Binder design notes: mitochondrial inner membrane protease subunit 2

The target is mitochondrial inner membrane protease subunit 2 from Poaceae, the grass family.

Target sequence: MARAWAAVRPLVNSCITGSLVGLTIADRYASVVAVDGESMYPTFKPQPTERALVEKLCLDRYNFSRGDVVVLRSPRDQALVVKRLIALPGDWIQVPEKQEIRQIPEGHCWVEGDNASLSWDSRDYGPVPLGLMQGRATHILWPPNRIGRIDRKMPEGRIMPGQ
Starting binder sequence: REREERERERRERRREREREEQERLAAAGRSFFGKIFIIPLKMALTGESGLSQKELQPLFFLFFFIFRLFEAFMNYPFVDD

Predicted complex (target, then binder):
């Protein structure tokens, strides 16, 4: 009995260690979301519902780039939403329908859906705190014909980087 | 207003169907991982391959590592527009 336990203990430790490493990676580094809705068309198509890989390493120092697709909690109802990050703190943005230029406050960003007519975003509720960011969507994982990288995109002529 | 409520209800019902499918696929995956666990277990119990403890440890590590990643990624939320 004691000899059988000595042979089994290292294997049990390996199971525990493997489980802890796997859980840590899924908690700190990456997750998957199902994207629902039309606000990011054509980047995400609404039918069938697409799945995206979300990386979380960018949250440590908010290392987002202009044009990244981000997952965030909506400032209005705390639901998870997906939008494109258009402006970083200190950037100047032209708000199209208000014909004004605004500077993005420190600790905030400006997010917009790719489908402007169907998106409720910073054009409606203003700059969004960076603390609401949940991660960056980097790849479409499903359906198989849509697997690929999500490219950065920027609207031309609306953004002046903060200098 | 009544049209907007119907559209919201259709969206919620579609999500419920997709969540049910997600759970079905997750359950199938758990069954699959249970079936393939027999391979390293047989190696540990029989010694048929001649593998030592040092050779078996990484197999058990990798199995549970991959299983935990699978479980986490199959439990994904929906993200709204």
């Amino acid at each position: 009995m004691a000899r059988a336990w000595a042979a089994v203990r290292p294997l049990v430790n390996s199971c525990i260690t493997g489980s802890l490493v796997g859980l840590t990676i899924a908690d700190r580094y990456a997750s998957v979301v199902a994207v629902d809705g039309e606000s990011m068309y054509p980047t995400f198509k609404p039918q069938p519902t697409e799945r995206a890989l979300v990386e979380k390493l960018c949250l440590d120092r908010y290392n987002f780039s202009r044009g990244d697709v981000v997952v965030l909690r909506s400032p209005r109802d705390q639901a998870l939403v997906v939008k494109r990050l258009i402006a970083l703190p200190g950037d100047w943005i032209q708000v199209p329908e208000k014909q004004e230029i605004r500077q993005i406050p420190e600790g905030h960003c400006w997010v917009e859906g790719d489908n402007a007519s169907l998106s409720w975003d910073s054009r409606d509720y203003g700059p969004v705190p960076l603390g609401l960011m949940q991660g960056r969507a980097t790849h479409i994982l499903w359906p198989p014909n849509r697997i690929g990288r999500i490219d950065r995109k920027m609207p031309e002529g609306r953004i002046m980087p903060g200098q | 207003r009544e049209r907007e409520e119907r559209e919201r209800e259709r969206r919620e019902r579609r999500r419920e169907r997709e969540r049910e499918e997600q759970e079905r696929l997750a359950a199938a995956g758990r069954s699959f991982f249970g079936k393939i666990f027999i391979i390293p277990l047989k190696m540990a119990l029989t010694g048929e391959s001649g593998l030592s403890q040092k050779e078996l440890q990484p197999l058990f590590f990798l199995f549970f590592f991959i299983f935990r990643l699978f479980e986490a990624f199959m439990n994904y939320p929906f993200v709204d527009d």

Nothing here is measured in a laboratory: the structures are computed, and each effect on binding is called from a structure prediction model's own confidence in the interface.

Round 1 makes one mutation in the binder's first helix, R to H at position 15. The predicted binding call is about unchanged relative to the baseline, which for now is the starting design. Binder R15 forms a salt bridge with target D36 and packs against it; H15 keeps a hydrogen bond to D36. Histidine is smaller and less reliably charged, but a polar link to the acid remains, which may be why little changes. The baseline stays as it is.

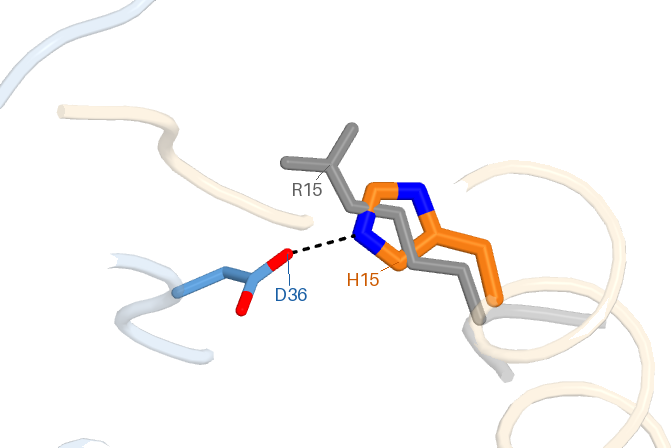
Binder position 15 with R to H, beside target D36; the old side chain is gray, the new one orange and the target blue. Throughout, dashed lines are the polar contacts of just the one model drawn; the text goes by what most predictions agree on, which may be fewer bonds.

Round 2 combines R to Y at position 14, A to G at position 44, Y to F at position 76 and D to E at position 81. Scored against the target, this variant shows a large predicted loss in affinity. In the baseline, Y76, in the loop after helix 2, packs on target V32, V33, A34 and R51 and hydrogen-bonds to R51. D81, at the chain's end, pairs backbone to backbone with D36 and packs on G37 and S39. R14 and A44 make only slight contacts. The variant has no reliably placed interface, so no single mutation can be blamed. The baseline stands.

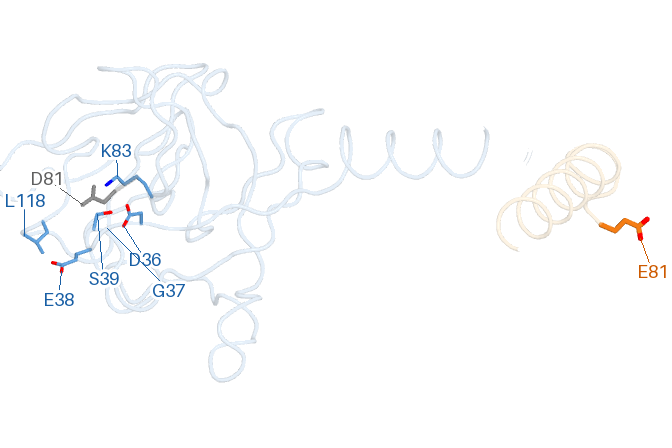
D to E at binder position 81, laid onto the earlier design's pose, near target D36, S39 and K83.

Round 3 brings R to L at position 11, R to H at position 14, F to L at position 73 and Y to V at position 76. According to the structural model, the set greatly decreases binding to the target. F73, late in helix 2, packs on target A30 and V32 in the baseline, and Y76 covers the neighboring strand. Again the model cannot place the binder with confidence. Both L73 and V76 give up an aromatic ring, a possible cause, but the set doesn't separate them. The baseline is kept.

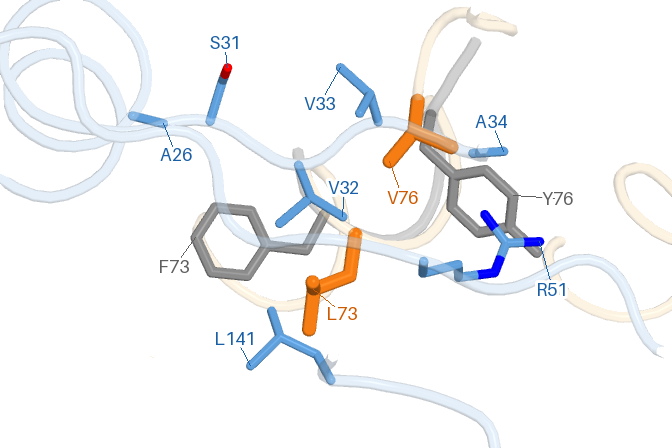
Y to V at position 76 and F to L at position 73 of the binder, near target V32, V33, A34 and R51.

Round 4 tries E to P at position 18, L to G at position 56, F to I at position 73 and D to N at position 81. The predicted binding call is much weakened relative to the baseline. E18, in helix 1, hydrogen-bonds to target T49; L56, in helix 2, lies near L11; F73 and D81 hold the contacts already described. None of these can be traced in the variant, whose pose is unreliable. Glycine removes all of leucine's greasy bulk, which may contribute, though four changes are tangled together. The baseline remains.

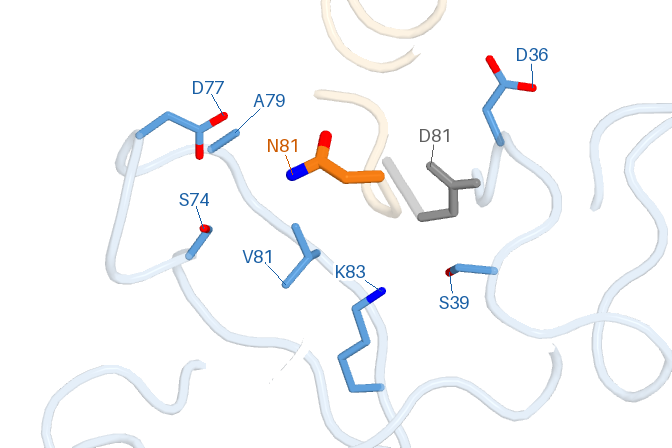
D to N at binder position 81, near target D36, S39 and K83.

Round 5 isolates R to H at position 14. Scored against the target, it gives about no predicted change in affinity. R14 only grazes target D36 and Q47, and H14 does much the same, with T49 now in reach. A side chain with so little contact probably has little to lose. This also suggests that the collapse in round 3 owes more to its other mutations, alone or combined. The baseline does not move.

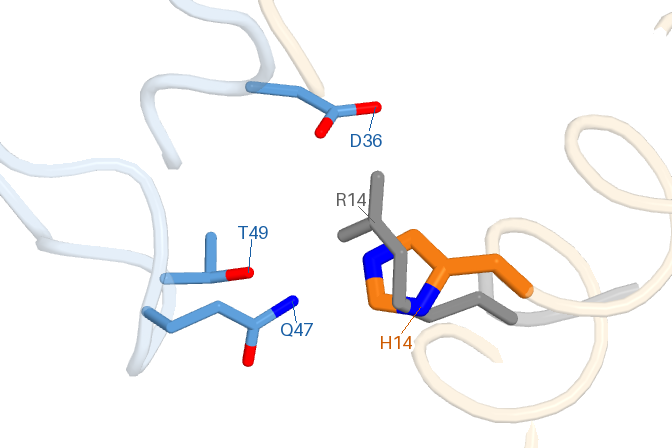
R to H at binder position 14, near target D36, Q47 and T49.

Round 6 joins E to F at position 18, S to A at position 31, F to G at position 64 and Y to P at position 76. According to the structural model, the set increases binding to the target. F18 trades the hydrogen bond to T49 for packing on A34, T49 and R51. P76 loses the hydrogen bond to R51 but still packs on V32, V33, A34 and R51. G64 gives up packing on C15, and position 31 has no steady contact before or after. Elsewhere, Q22 now reaches R51, F37 reaches C15 and L41 reaches V8. The larger nonpolar surface of F18 is a plausible help, but the gain belongs to the set. All four mutations carry forward into the new baseline.

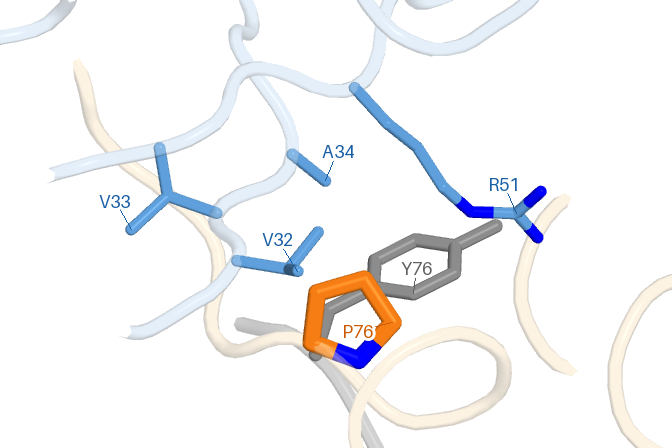
Y to P at binder position 76, near target V32, V33, A34 and R51.

Round 7 changes R to L at position 14, Q to E at position 22, F to W at position 60 and F to A at position 61. The predicted binding call is much weakened relative to the baseline. L14 loses a salt bridge with target D36, while E22 gains one with R51. W60 still packs on L11. F61, in helix 2, touches S14, T17, G18 and V21; A61 keeps only S14. Alanine is simply too small to fill that space, a likely part of the loss. The baseline holds.

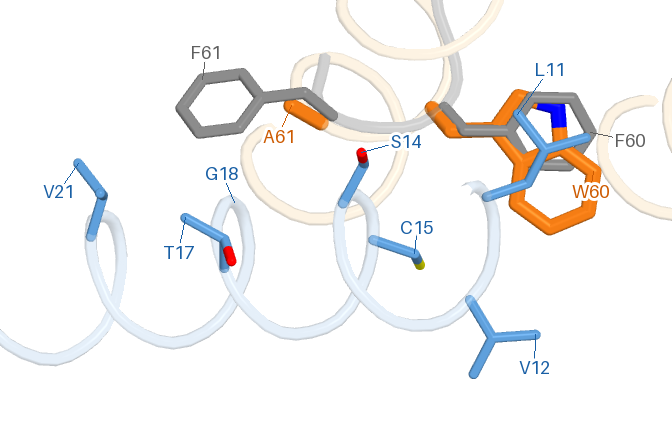
F to A at position 61 and F to W at position 60 of the binder, near target L11, S14, T17, G18 and V21.

Round 8 puts F to E at position 18, Q to R at position 22, L to I at position 56 and F to N at position 61. Scored against the target, the variant shows a predicted loss in affinity. E18 returns to a lone hydrogen bond with T49, and I56 packs on L11 as leucine does. R22 now sits near target R51, where two positive charges should repel. N61 hydrogen-bonds to the backbone of S14 but loses T17, G18 and V21. The four effects can't be separated, and the baseline stays.

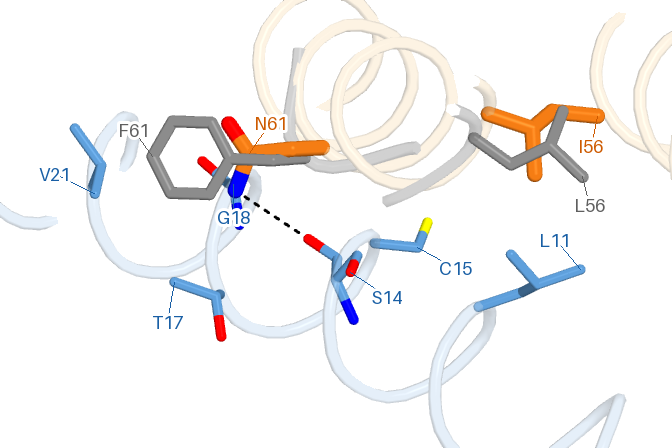
F to N at position 61 and L to I at position 56 of the binder, near target L11, S14, T17, G18 and V21.

Round 9 takes F to Y at position 18, Q to R at position 22, L to A at position 56 and D to P at position 81. According to the structural model, this decreases binding to the target. Y18 keeps A34 but not T49 or R51, R22 has no steady contact, and A56 hardly meets L11. P81 still packs on D36 and S39, but the hydrogen bonds of D81 to D36, E38, S39 and K83 are gone. Losing that polar network probably hurts, though it isn't tested alone. The baseline is unchanged.

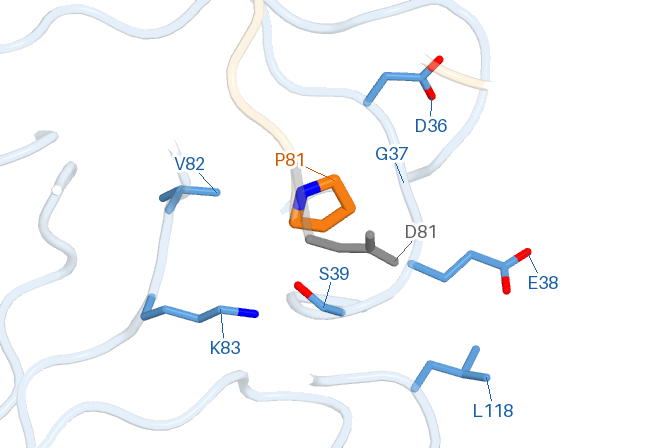
D to P at binder position 81, near target D36, E38, S39 and K83.

Round 10 is a single mutation in helix 1, P to M at position 40. The predicted binding call is improved relative to the baseline. Yet neither P40 nor M40 has a steady target contact, and two contacts elsewhere fade: Q22 packing on R51 and F63 packing on C15. The contacts don't explain the gain. M40 joins the baseline.

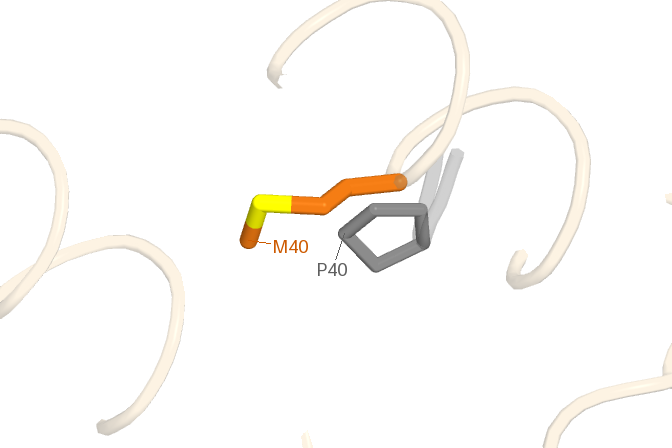
P to M at binder position 40, with no target residue close enough to be drawn.

Round 11 sets R to N at position 11, R to E at position 15, Q to M at position 22 and F to Y at position 60. Scored against the target, it shows about no predicted change in affinity. E15 leaves D36, as like charges would favor, and finds Q47 and T49. N11 packs on Q47, M22 swaps its hydrogen bond with R51 for packing on W142, and Y60 keeps L11 but loses C15. Gains and losses may roughly cancel. The baseline stays.

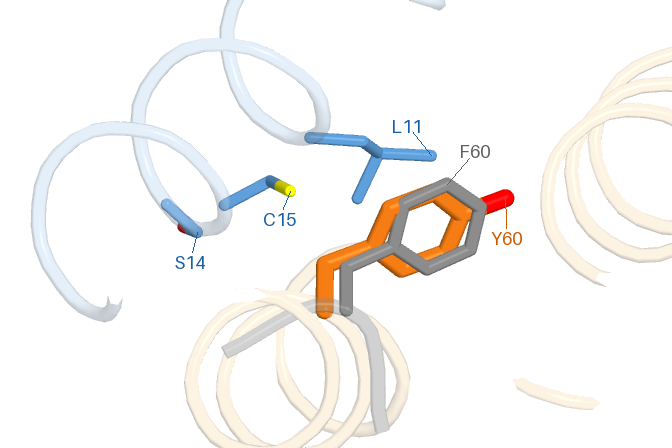
F to Y at binder position 60, near target L11, S14 and C15.

Round 12 tests R to L at position 15, Q to R at position 57, P to S at position 77 and F to L at position 78. According to the structural model, binding to the target is left about unaffected. L15 loses the salt bridge with D36, and R57 grazes P10, L11 and S14 just as Q57 does. S77 keeps its backbone pairing with A34 and adds V32, while L78 still packs on A34. The surviving backbone pairing may buffer the side-chain changes. The baseline is retained.

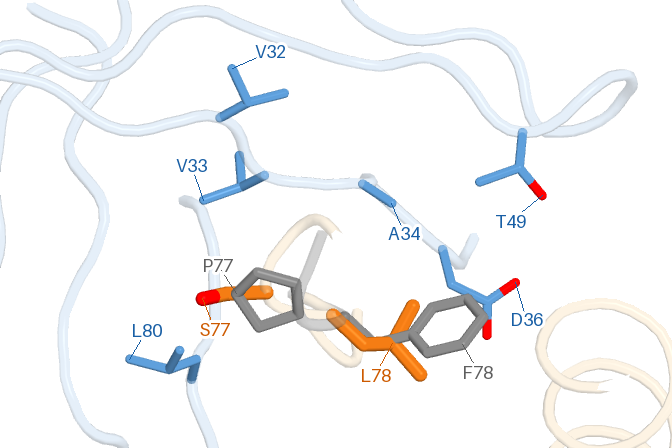
P to S at position 77 and F to L at position 78 of the binder, near target V32, V33, A34 and D36.

Round 13 combines R to H at position 15, A to P at position 28, R to I at position 68 and E to L at position 71. The predicted binding call is improved relative to the baseline. H15 again holds D36 by a hydrogen bond. In helix 2, I68 packs on S19, G22 and L23, where R68 meets only G22 and L23; a nonpolar side chain plausibly suits that patch better. Positions 28 and 71 have no steady contact, so their share is unknown. All four mutations enter the baseline.

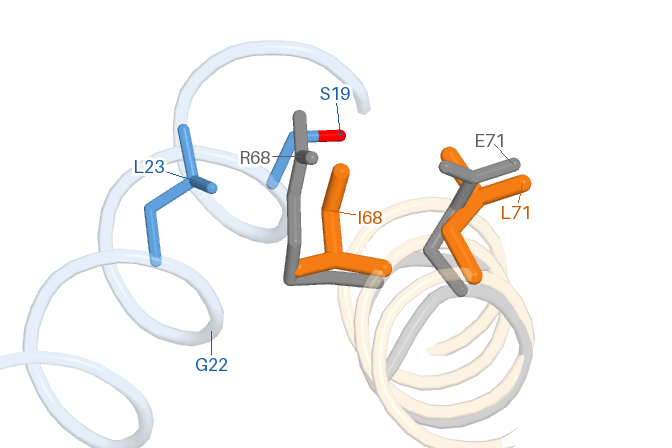
R to I at position 68 and E to L at position 71 of the binder, near target S19, G22 and L23.

Round 14 makes P to Y at position 77 alone. Scored against the target, it brings about no predicted change in affinity. Y77 adds packing on S31 and backbone pairing with V32, and keeps the pairing with A34. The extra contacts don't register as a gain, and nothing in them says why. The baseline stays.

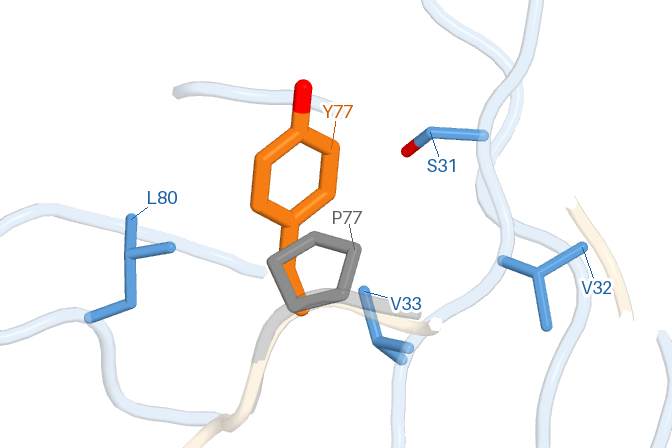
P to Y at binder position 77, near target S31, V32, V33 and L80.

Round 15 has R to Y at position 14, Q to E at position 57, F to I at position 60 and F to L at position 63. According to the structural model, the set decreases binding to the target. Y14 swaps the salt bridge with D36 for a hydrogen bond to T49. I60 keeps L11 but loses C15, perhaps because it is smaller than phenylalanine. E57 now packs on L11, L63 has no steady contact, and Q53 loses its hydrogen bond to the backbone of A7. The baseline is kept.

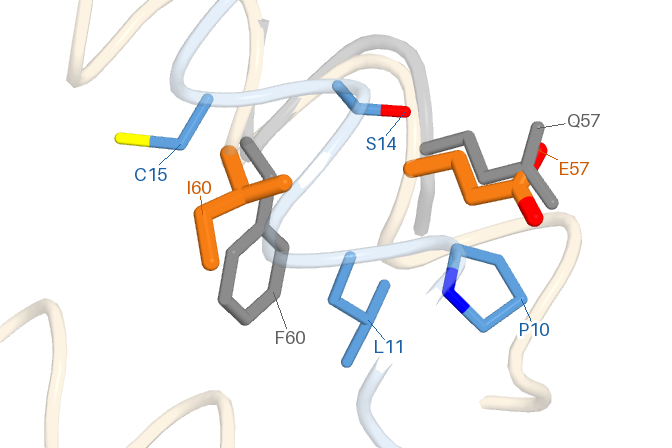
F to I at position 60 and Q to E at position 57 of the binder, near target P10, L11, S14 and C15.

Round 16 carries F to Y at position 18, F to N at position 61, M to Q at position 74 and P to V at position 77. The predicted binding call is weakened relative to the baseline. Y18 gains a hydrogen bond to R51 but no longer packs on A34. N61 again keeps only S14, and a small polar side chain is a poor match for the space phenylalanine fills. Q74 grazes R51 as M74 does, and V77 keeps its backbone pairing. The baseline does not change.

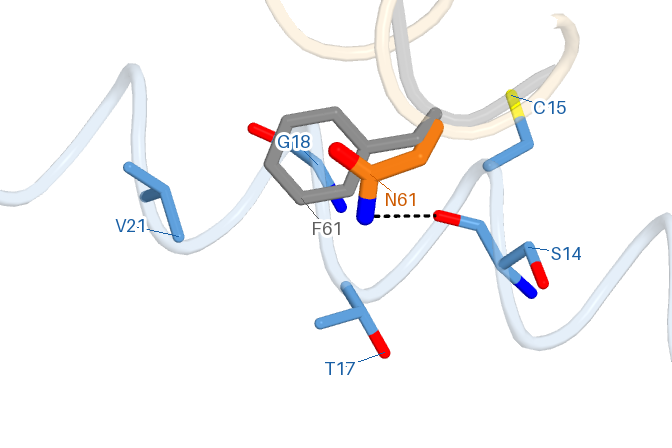
F to N at binder position 61, near target S14, T17, G18 and V21.

The best design overall is therefore the baseline set in round 13, predicted to be far better than the start. It carries H15, F18, P28, A31, M40, G64, I68, L71 and P76.

Final binder sequence: REREERERERRERRHERFREEQERLAAPGRAFFGKIFIIMLKMALTGESGLSQKELQPLFFLFGFIFILFLAFMNPPFVDD

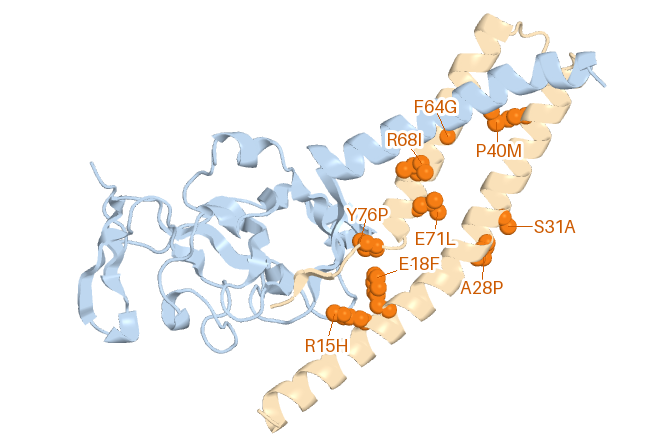
The whole final complex, with the target pale blue, the binder pale orange and the side chains that differ from the start as orange spheres.

What do the predictions favor against this target? Chiefly, a greasy face on helix 2. F61 should stay large and aromatic: alanine once and asparagine twice appear only in losing sets. L56 and F60 cover L11, and there the evidence is softer, since tyrosine at 60 is tolerated in one set. I68 suits the patch around S19, G22 and L23. On helix 1, F18 sits in both improved sets of four, as a new arrival and then as part of the baseline, while glutamate and tyrosine there appear only in losing sets.

The second need is an edge that pairs with the target's strand around A34 and D36. Keep D81, since glutamate, asparagine and proline all fall in losing sets. Position 77 is forgiving, probably because its contact is mostly backbone. P76 works within its set, whereas phenylalanine and valine there belong to sets that collapse.

Near D36, a positive or hydrogen-bonding side chain at 14 or 15 is sensible but not essential: histidine is neutral alone at either position, and 15 even tolerates leucine and glutamate within mixed sets. Near R51, avoid adding arginine at 22. Finally, M40 helps alone without touching the target, a reminder that contacts don't tell the whole story. Most of these lessons come from combined mutations, so single changes at 18, 61 and 81 would be the natural next test.